The starting design was a 123-residue nanobody modelled against the small ribosomal subunit protein bS6 from Mycoplasmatota. It lay across several strands of the target and reached the helical and loop residues beside them. The complexes were computed, and every binding outcome drawn from them is a prediction, not a measurement.

Target sequence: MSKYEIMMIVDPKADVKVAFDLLSEVFGKGVQKAEKLENNRLAYKIKKSEFGQYVLANVETEGSNISEFTRRTNIIKEVLKITCYQLR

Starting nanobody: QVQLQESGGGLVQAGGSLRLSCTTSGRTSDGAYDSWFRQAPGEEREFVGAISWSGGYTYYADSVKGRFTISRDNAKNTFYLQMNSLKTEDTAVYYCAAYRWGSGSRGGLEEYWGQGTQVTVSS

A model of the two together, with the target as the first chain:
Amino acid sequence: MSKYEIMMIVDPKADVKVAFDLLSEVFGKGVQKAEKLENNRLAYKIKKSEFGQYVLANVETEGSNISEFTRRTNIIKEVLKITCYQLR
Amino acid sequence: QVQLQESGGGLVQAGGSLRLSCTTSGRTSDGAYDSWFRQAPGEEREFVGAISWSGGYTYYADSVKGRFTISRDNAKNTFYLQMNSLKTEDTAVYYCAAYRWGSGSRGGLEEYWGQGTQVTVSS
């Protein structure tokens, strides 16, 4: 079990719920923290730089679940980009 | 609570470089991301860039992409703004902001601000 930081960028016209549902489906109770970044925060300013709805999450999981998550996001058109970084 | 203190501001010639630092103190173990903003006289506050806690995500406003770099040193509770190829339009008060996970399931983010540091770019 390791801790990971995940950033998801969701299509601005999509329901951001798709990101939260995917986190729950793959990681279940492993999701420690998750939040959509709001307009009066980073997400508003990031939208001017990289268009989208940003979801930041901390998960505790096995690396195989990270691989599964990556594979699923590649299929889901509403999820524009993800990255996953292992935390120390 | 989290306290932030900027340093490194000052006067620099166009084309020059400057590095700002933001040192955080207080609660530092639940970091989510940190950002830099700036405000020129008579202007609205403008997003400059941000970095996630891991350092794995960095984001920049279009006006500074390729010239500015954000980095962090979590062991020192400090994040940085390296400003290169400075232009007179970069003149502003620069603010650091820190975002930390709140308590509770799936928690929200708590926002903290520094006092600002002046950067002046002369031609």

Residues are numbered sequentially along each chain, not by an antibody scheme. In the binder's CDR2, Ser52, Ser54 and the backbone of Trp53 hydrogen-bonded to target Glu5, while Tyr57 rested on target Met7 and Thr83. Binder Tyr33, Phe47 and Tyr59 shared a hydrophobic patch formed by target Leu37, Leu42 and Ile46. In CDR3, Trp101 lay over target Lys33, Ala34, Glu35 and Leu56. Each candidate carried one substitution in the parent, the best nanobody up to that point.

Arg106Ser shortened a CDR3 arginine that only grazed target Ser24 and the stretch from Val31 to Ala34. The substitution was predicted to be harmless but offered no advantage, so the parent stayed. Ser106 had no lasting target contact, while binder Glu111 gained a salt bridge to target Arg41. The arginine's glancing contacts were probably worth little in this parent.

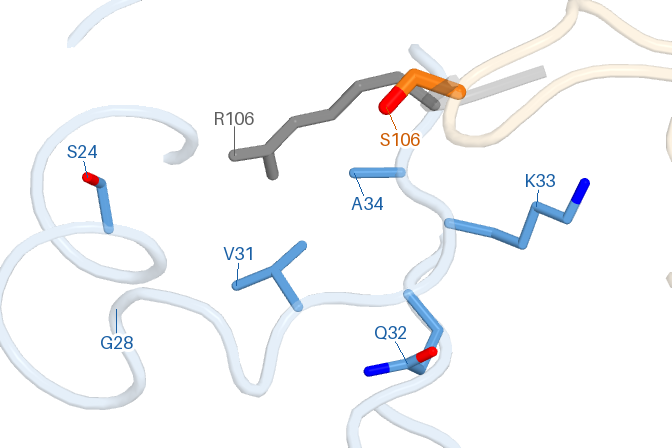
Arg106Ser near target Ser24 and Val31 to Ala34, with the old side chain gray, the new one orange and target residues blue. In every panel, a dashed line is a polar contact in that particular model; a bond that most other predictions lack is treated as absent in the text.

Ser52Thr added a methyl group to a CDR2 residue that hydrogen-bonded to target Glu5. The modelled interface improved, and this candidate became the parent. Thr52 kept the bond and also pressed against Glu5. Elsewhere, binder Tyr57 gained a hydrogen bond to target Tyr54, and binder Glu111 a salt bridge to target Arg41. Threonine may have fitted more snugly in this setting while preserving the hydroxyl.

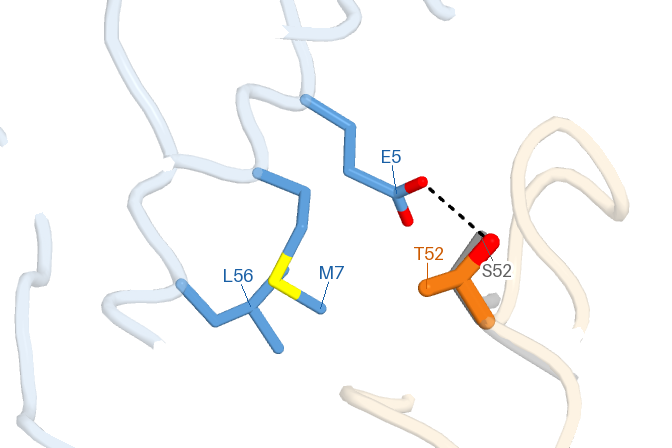
Ser52Thr beside target Glu5, Met7 and Leu56.

Trp101Gln put a flexible amide in place of the CDR3 ring covering target Lys33, Ala34, Glu35 and Leu56. It was predicted to weaken binding greatly and was discarded. No reliable binding arrangement emerged, which suggests that glutamine could not replace the broad, flat surface of tryptophan.

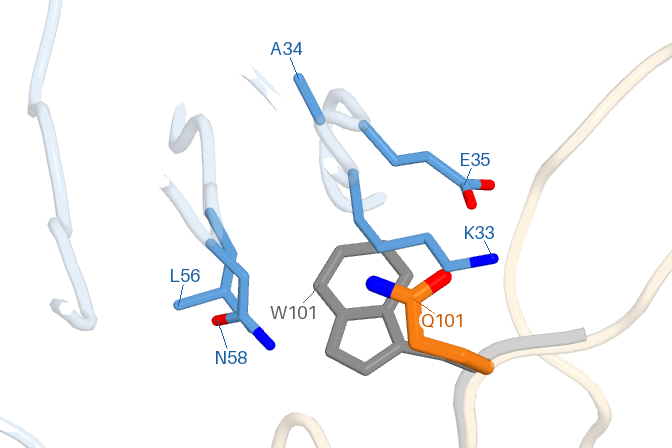
Trp101Gln laid onto the parent's pose, with target Lys33 to Glu35, Leu56 and Asn58.

Tyr59Leu exchanged a CDR2 ring that touched target Leu42 for a smaller, branched side chain. This candidate outperformed the parent in silico and replaced it. Leu59 settled against target Glu50 and Tyr54, and binder Asp62 reached target Lys47. The binder gave up contacts from Ala50 to target Leu42 and from Tyr99 to target Arg41, along with Tyr57's hydrogen bond to target Tyr54. Leucine's shape perhaps let this edge of the nanobody sit more comfortably, outweighing those losses.

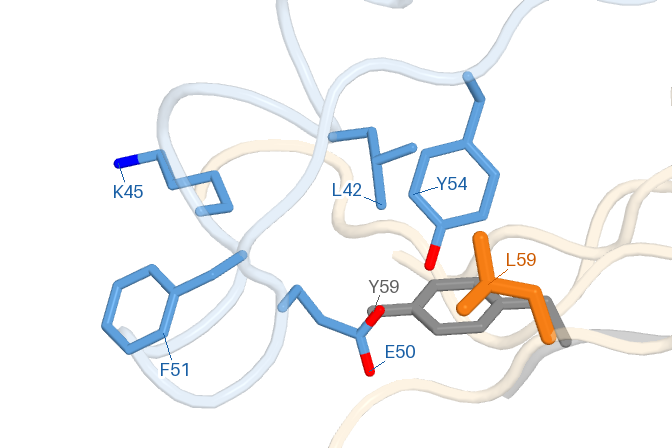
Tyr59Leu among target Leu42, Lys45, Glu50, Phe51 and Tyr54.

Trp101Ser removed most of the tryptophan, which now touched target Asn58 as well as its earlier partners. The modelled interface deteriorated sharply, and the parent was retained. The nanobody could not be placed with confidence. Since glutamine had fared similarly, the position probably needed a large hydrophobic surface that neither polar residue supplied.

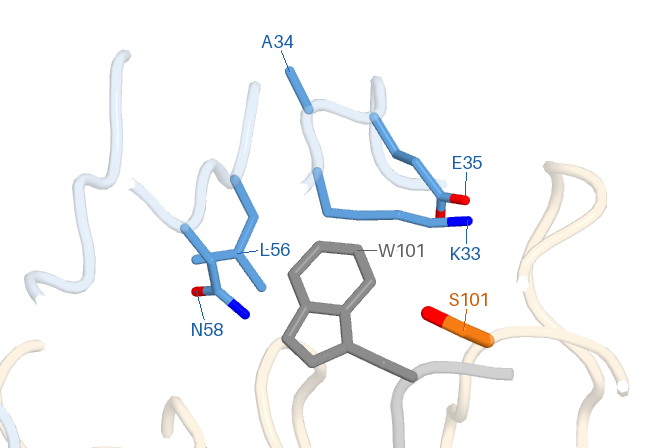
Trp101Ser facing target Lys33 to Glu35, Leu56 and Asn58.

Gly107Ser added a side chain where CDR3 brushed target Lys33, Ala34 and Glu35. Predicted binding was essentially unchanged, and the glycine stayed. Ser107 found no consistent partner on the target, so it seems to have been accommodated without contributing.

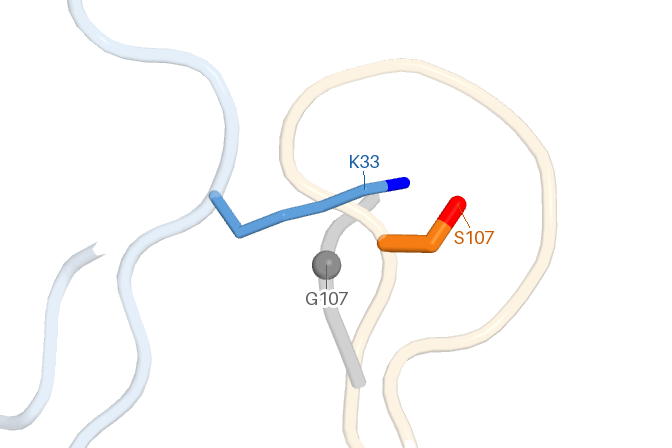
Gly107Ser near target Lys33.

Ser54Arg replaced a CDR2 serine that hydrogen-bonded to target Glu5 through both backbone and side chain and also touched target Tyr85. The substitution was predicted to be very harmful and was dropped. The model offered no dependable pose. Although a positive charge near a glutamate can look attractive, arginine was probably too large for a site where a short hydroxyl fitted closely.

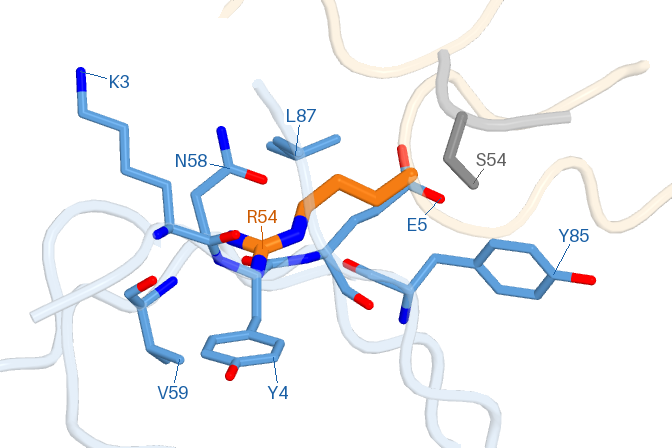
Ser54Arg laid onto the parent's pose, with target residues including Lys3, Glu5, Tyr85 and Leu87.

Tyr57Lys altered the CDR2 ring that lay against target Met7, Ile9, Tyr54 and Thr83. This candidate underperformed by a wide margin in silico and was set aside. Its position on the target was uncertain. A likely explanation is that lysine removed the aromatic face and brought a charge to a largely nonpolar patch.

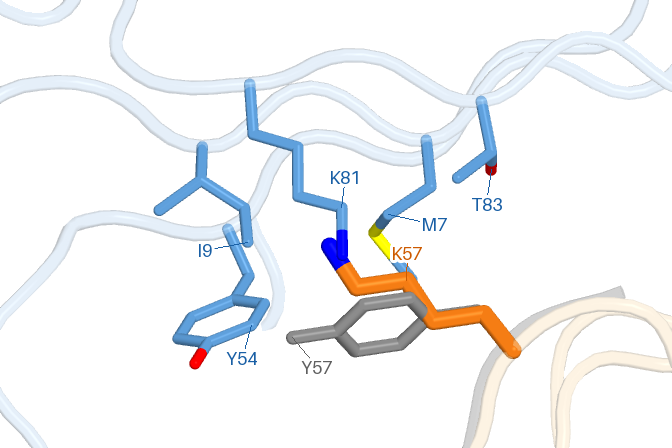
Tyr57Lys laid onto the parent's pose, with target Met7, Ile9, Tyr54, Lys81 and Thr83.

Tyr57Ser offered the same target patch a small, uncharged residue. Predicted binding weakened severely, and the tyrosine remained. Again no convincing complex formed. Charge alone therefore could not explain both results at this position, and the shared loss of the ring was the more plausible cause.

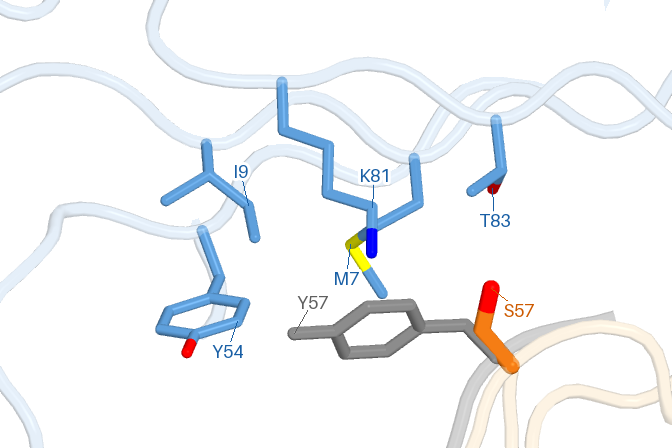
Tyr57Ser laid onto the parent's pose, with target Met7, Ile9, Tyr54, Lys81 and Thr83.

Thr52Tyr placed an aromatic ring where threonine touched and hydrogen-bonded to target Glu5. The candidate fell far below the parent in silico and was not kept. It had no well-defined pose. Tyrosine also carries a hydroxyl, but holds it much farther from the backbone, so it probably overshot the glutamate and crowded the site.

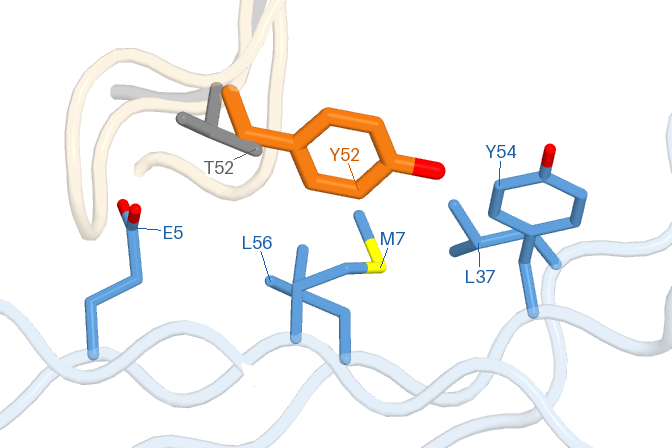
Thr52Tyr laid onto the parent's pose, with target Glu5, Met7, Leu37, Tyr54 and Leu56.

Gly102Ser changed a CDR3 glycine whose backbone hydrogen-bonded to target Lys33. It was predicted to strengthen binding and was carried forward. Ser102 made the same backbone bond, and the differences lay elsewhere: binder Phe47 met target Arg41, binder Leu59 met target Ile46, and the backbones of binder Asp62 and target Lys45 formed a hydrogen bond. Binder Tyr57 lost touch with target Ile9. Serine may have restrained the loop, but its own contacts did not explain the gain.

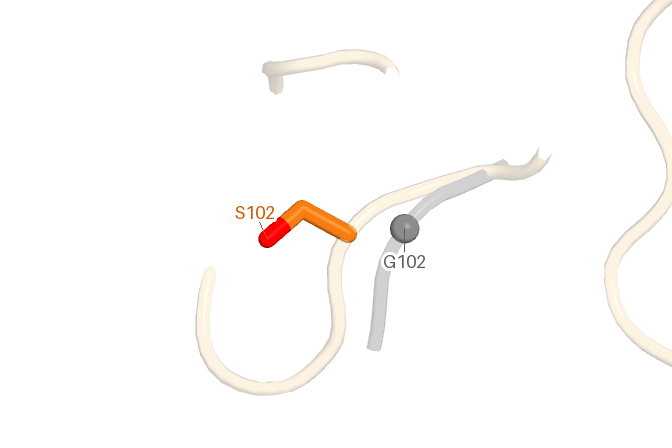
Gly102Ser, with no target residue close enough to be drawn.

Ser103Glu introduced a negative charge at a CDR3 position in marginal contact with target Lys33. The modelled interface was about as good as before, and the parent stood. Glu103 likewise only skimmed the lysine, while binder Tyr57 regained target Ile9. No salt bridge appeared, suggesting that the opposite charges were too loosely positioned to help.

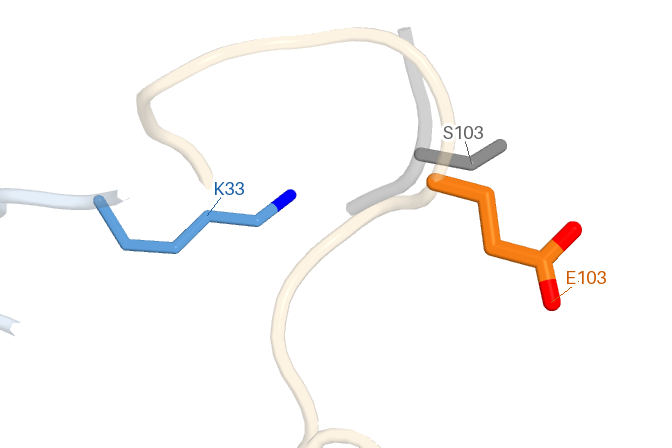
Ser103Glu near target Lys33.

Thr52Asn swapped the threonine bonded to target Glu5 for a slightly longer amide. A large loss of binding was predicted, so threonine was kept. The nanobody had no trustworthy placement. Together with the tyrosine result, this implied that the ability to donate a hydrogen bond was insufficient without suitable reach and geometry.

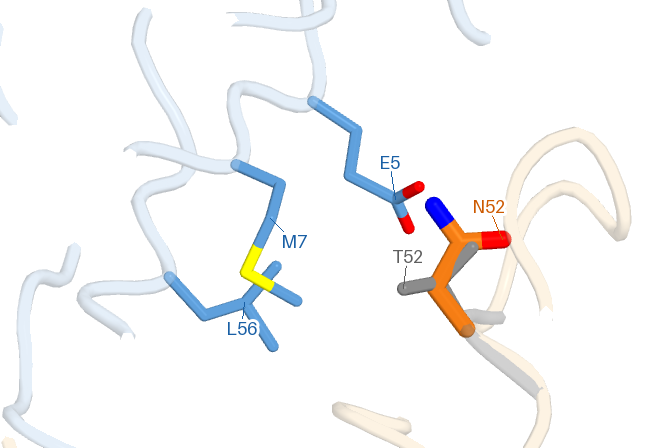
Thr52Asn laid onto the parent's pose, with target Glu5, Met7 and Leu56.

Tyr33Arg replaced the CDR1 ring resting on target Leu37. The modelled interface deteriorated greatly, and the substitution was rejected. No bound arrangement could be assigned with confidence. Arginine presumably suited the leucine poorly, because burying a charge against a hydrocarbon surface is costly.

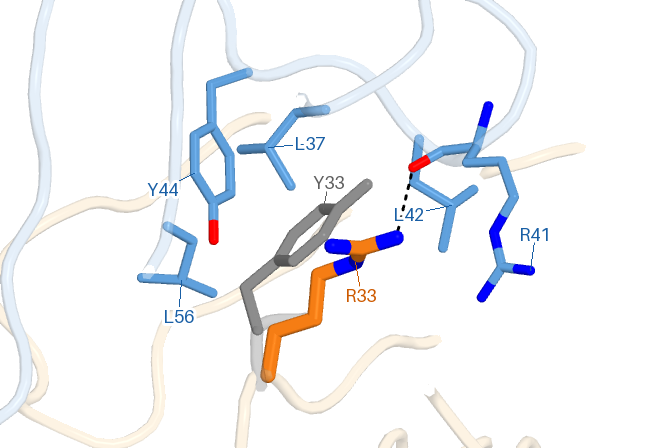
Tyr33Arg among target Leu37, Arg41, Leu42, Tyr44 and Leu56.

Leu59Phe enlarged the side chain that touched target Ile46, Glu50 and Tyr54. It was predicted to be strongly harmful, and leucine stayed. Of those partners, Phe59 retained only Tyr54. Binder Asp62 lost its backbone bond to target Lys45 and its contact with target Lys47, and binder Arg106 left target Gln32. Both phenylalanine and tyrosine ranked below leucine here, suggesting that a rigid ring kept the neighbouring framework from the target's loop.

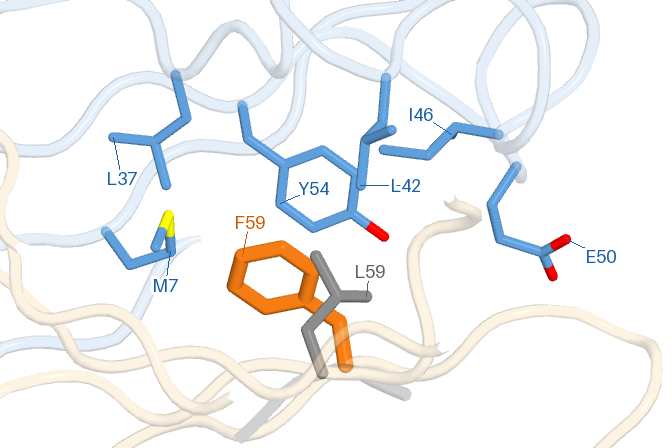
Leu59Phe with target Met7, Leu37, Leu42, Ile46, Glu50 and Tyr54.

Gly108Pro constrained a CDR3 position whose backbone hydrogen-bonded to target Glu35. The substitution was predicted to be helpful, giving a new parent. Pro108 lost that bond and only grazed the glutamate, but the loop's other contacts shifted. Binder Gly104 gained a backbone bond to target Lys33, binder Ser105 traded its bond to that lysine for backbone pairing with target Ala34, and binder Arg106 reached target Phe20. Binder Phe47 left target Arg41, and binder Trp53 lost its backbone bond to target Glu5. Proline may have favored a loop shape that matched the target strand well enough to repay these losses.

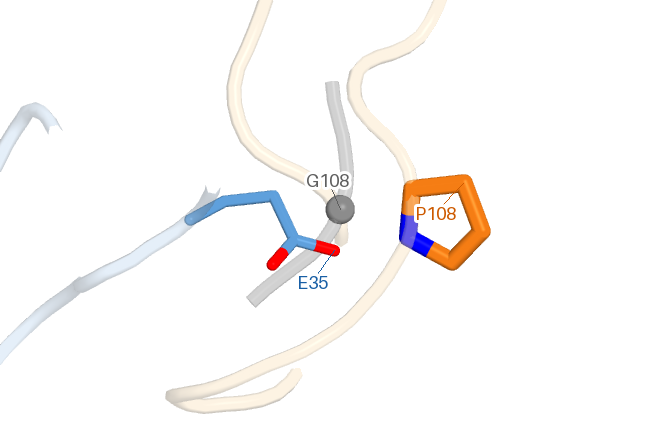
Gly108Pro beside target Glu35.

Thr52Ser restored the starting residue where threonine leaned on and hydrogen-bonded to target Glu5. The candidate performed about as well as the parent in silico, so Thr52 remained. Serine kept the bond without the additional packing, and binder Trp53 recovered its backbone bond to the same glutamate. The methyl group's earlier advantage apparently depended on the surrounding design, whereas the short hydroxyl was common to both tolerated residues.

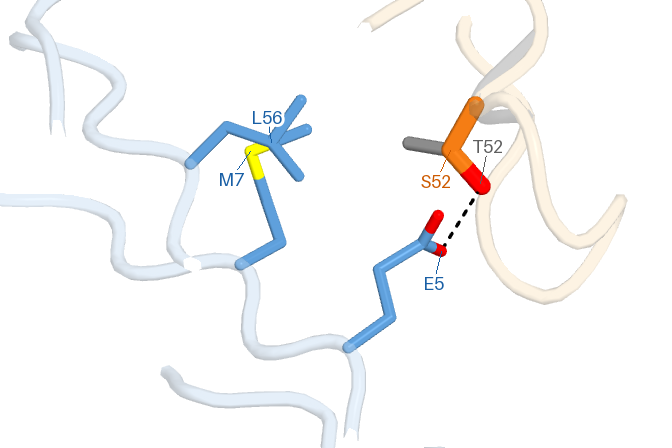
Thr52Ser beside target Glu5, Met7 and Leu56.

The best design of the series was Ser52Thr + Tyr59Leu + Gly102Ser + Gly108Pro. It far outperformed the starting nanobody in silico, and its interface was predicted with confidence.

Final nanobody: QVQLQESGGGLVQAGGSLRLSCTTSGRTSDGAYDSWFRQAPGEEREFVGAITWSGGYTLYADSVKGRFTISRDNAKNTFYLQMNSLKTEDTAVYYCAAYRWSSGSRGPLEEYWGQGTQVTVSS

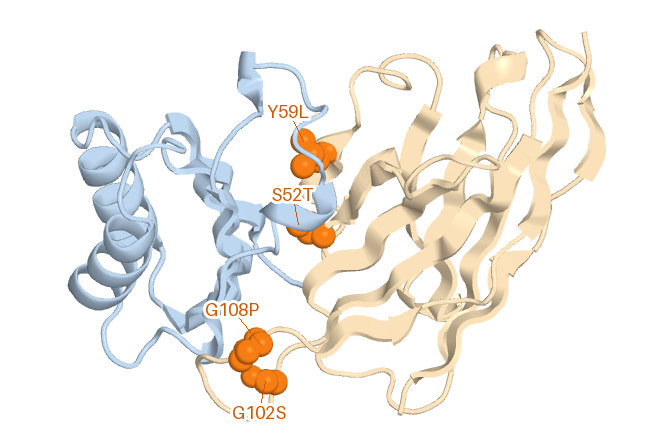
The final complex, with the target pale blue, the binder pale orange and the side chains that differ from the start as orange spheres.

For this target, the predictions favor a binder with aromatic side chains at positions 33, 57 and 101: tyrosine against target Leu37 and Leu56, tyrosine against target Met7, Tyr54 and Thr83, and tryptophan across target Lys33 to Glu35, Leu56 and Asn58. Around target Glu5 they favor short hydroxyl-bearing residues, threonine or serine at binder position 52 and serine at 54. Leucine is preferred at binder position 59, with nearby Asp62 meeting the target's Lys45 to Lys47 loop. In CDR3, Ser102 and Pro108 are preferred to glycine, probably because they shape a loop whose backbone bonds to target Lys33 and Ala34.

The predictions argue against replacing the aromatic anchors with charged or smaller polar residues, lengthening the side chains facing target Glu5, or placing an aromatic ring at binder position 59. The substitutions tried at binder positions 103, 106 and 107 made little predicted difference while those residues only brushed the target. That tolerance may not carry over to the final design, where the binder's Ser103 bonded to target Lys33 through its backbone and its Arg106 touched target Phe20 and formed a salt bridge with target Glu35.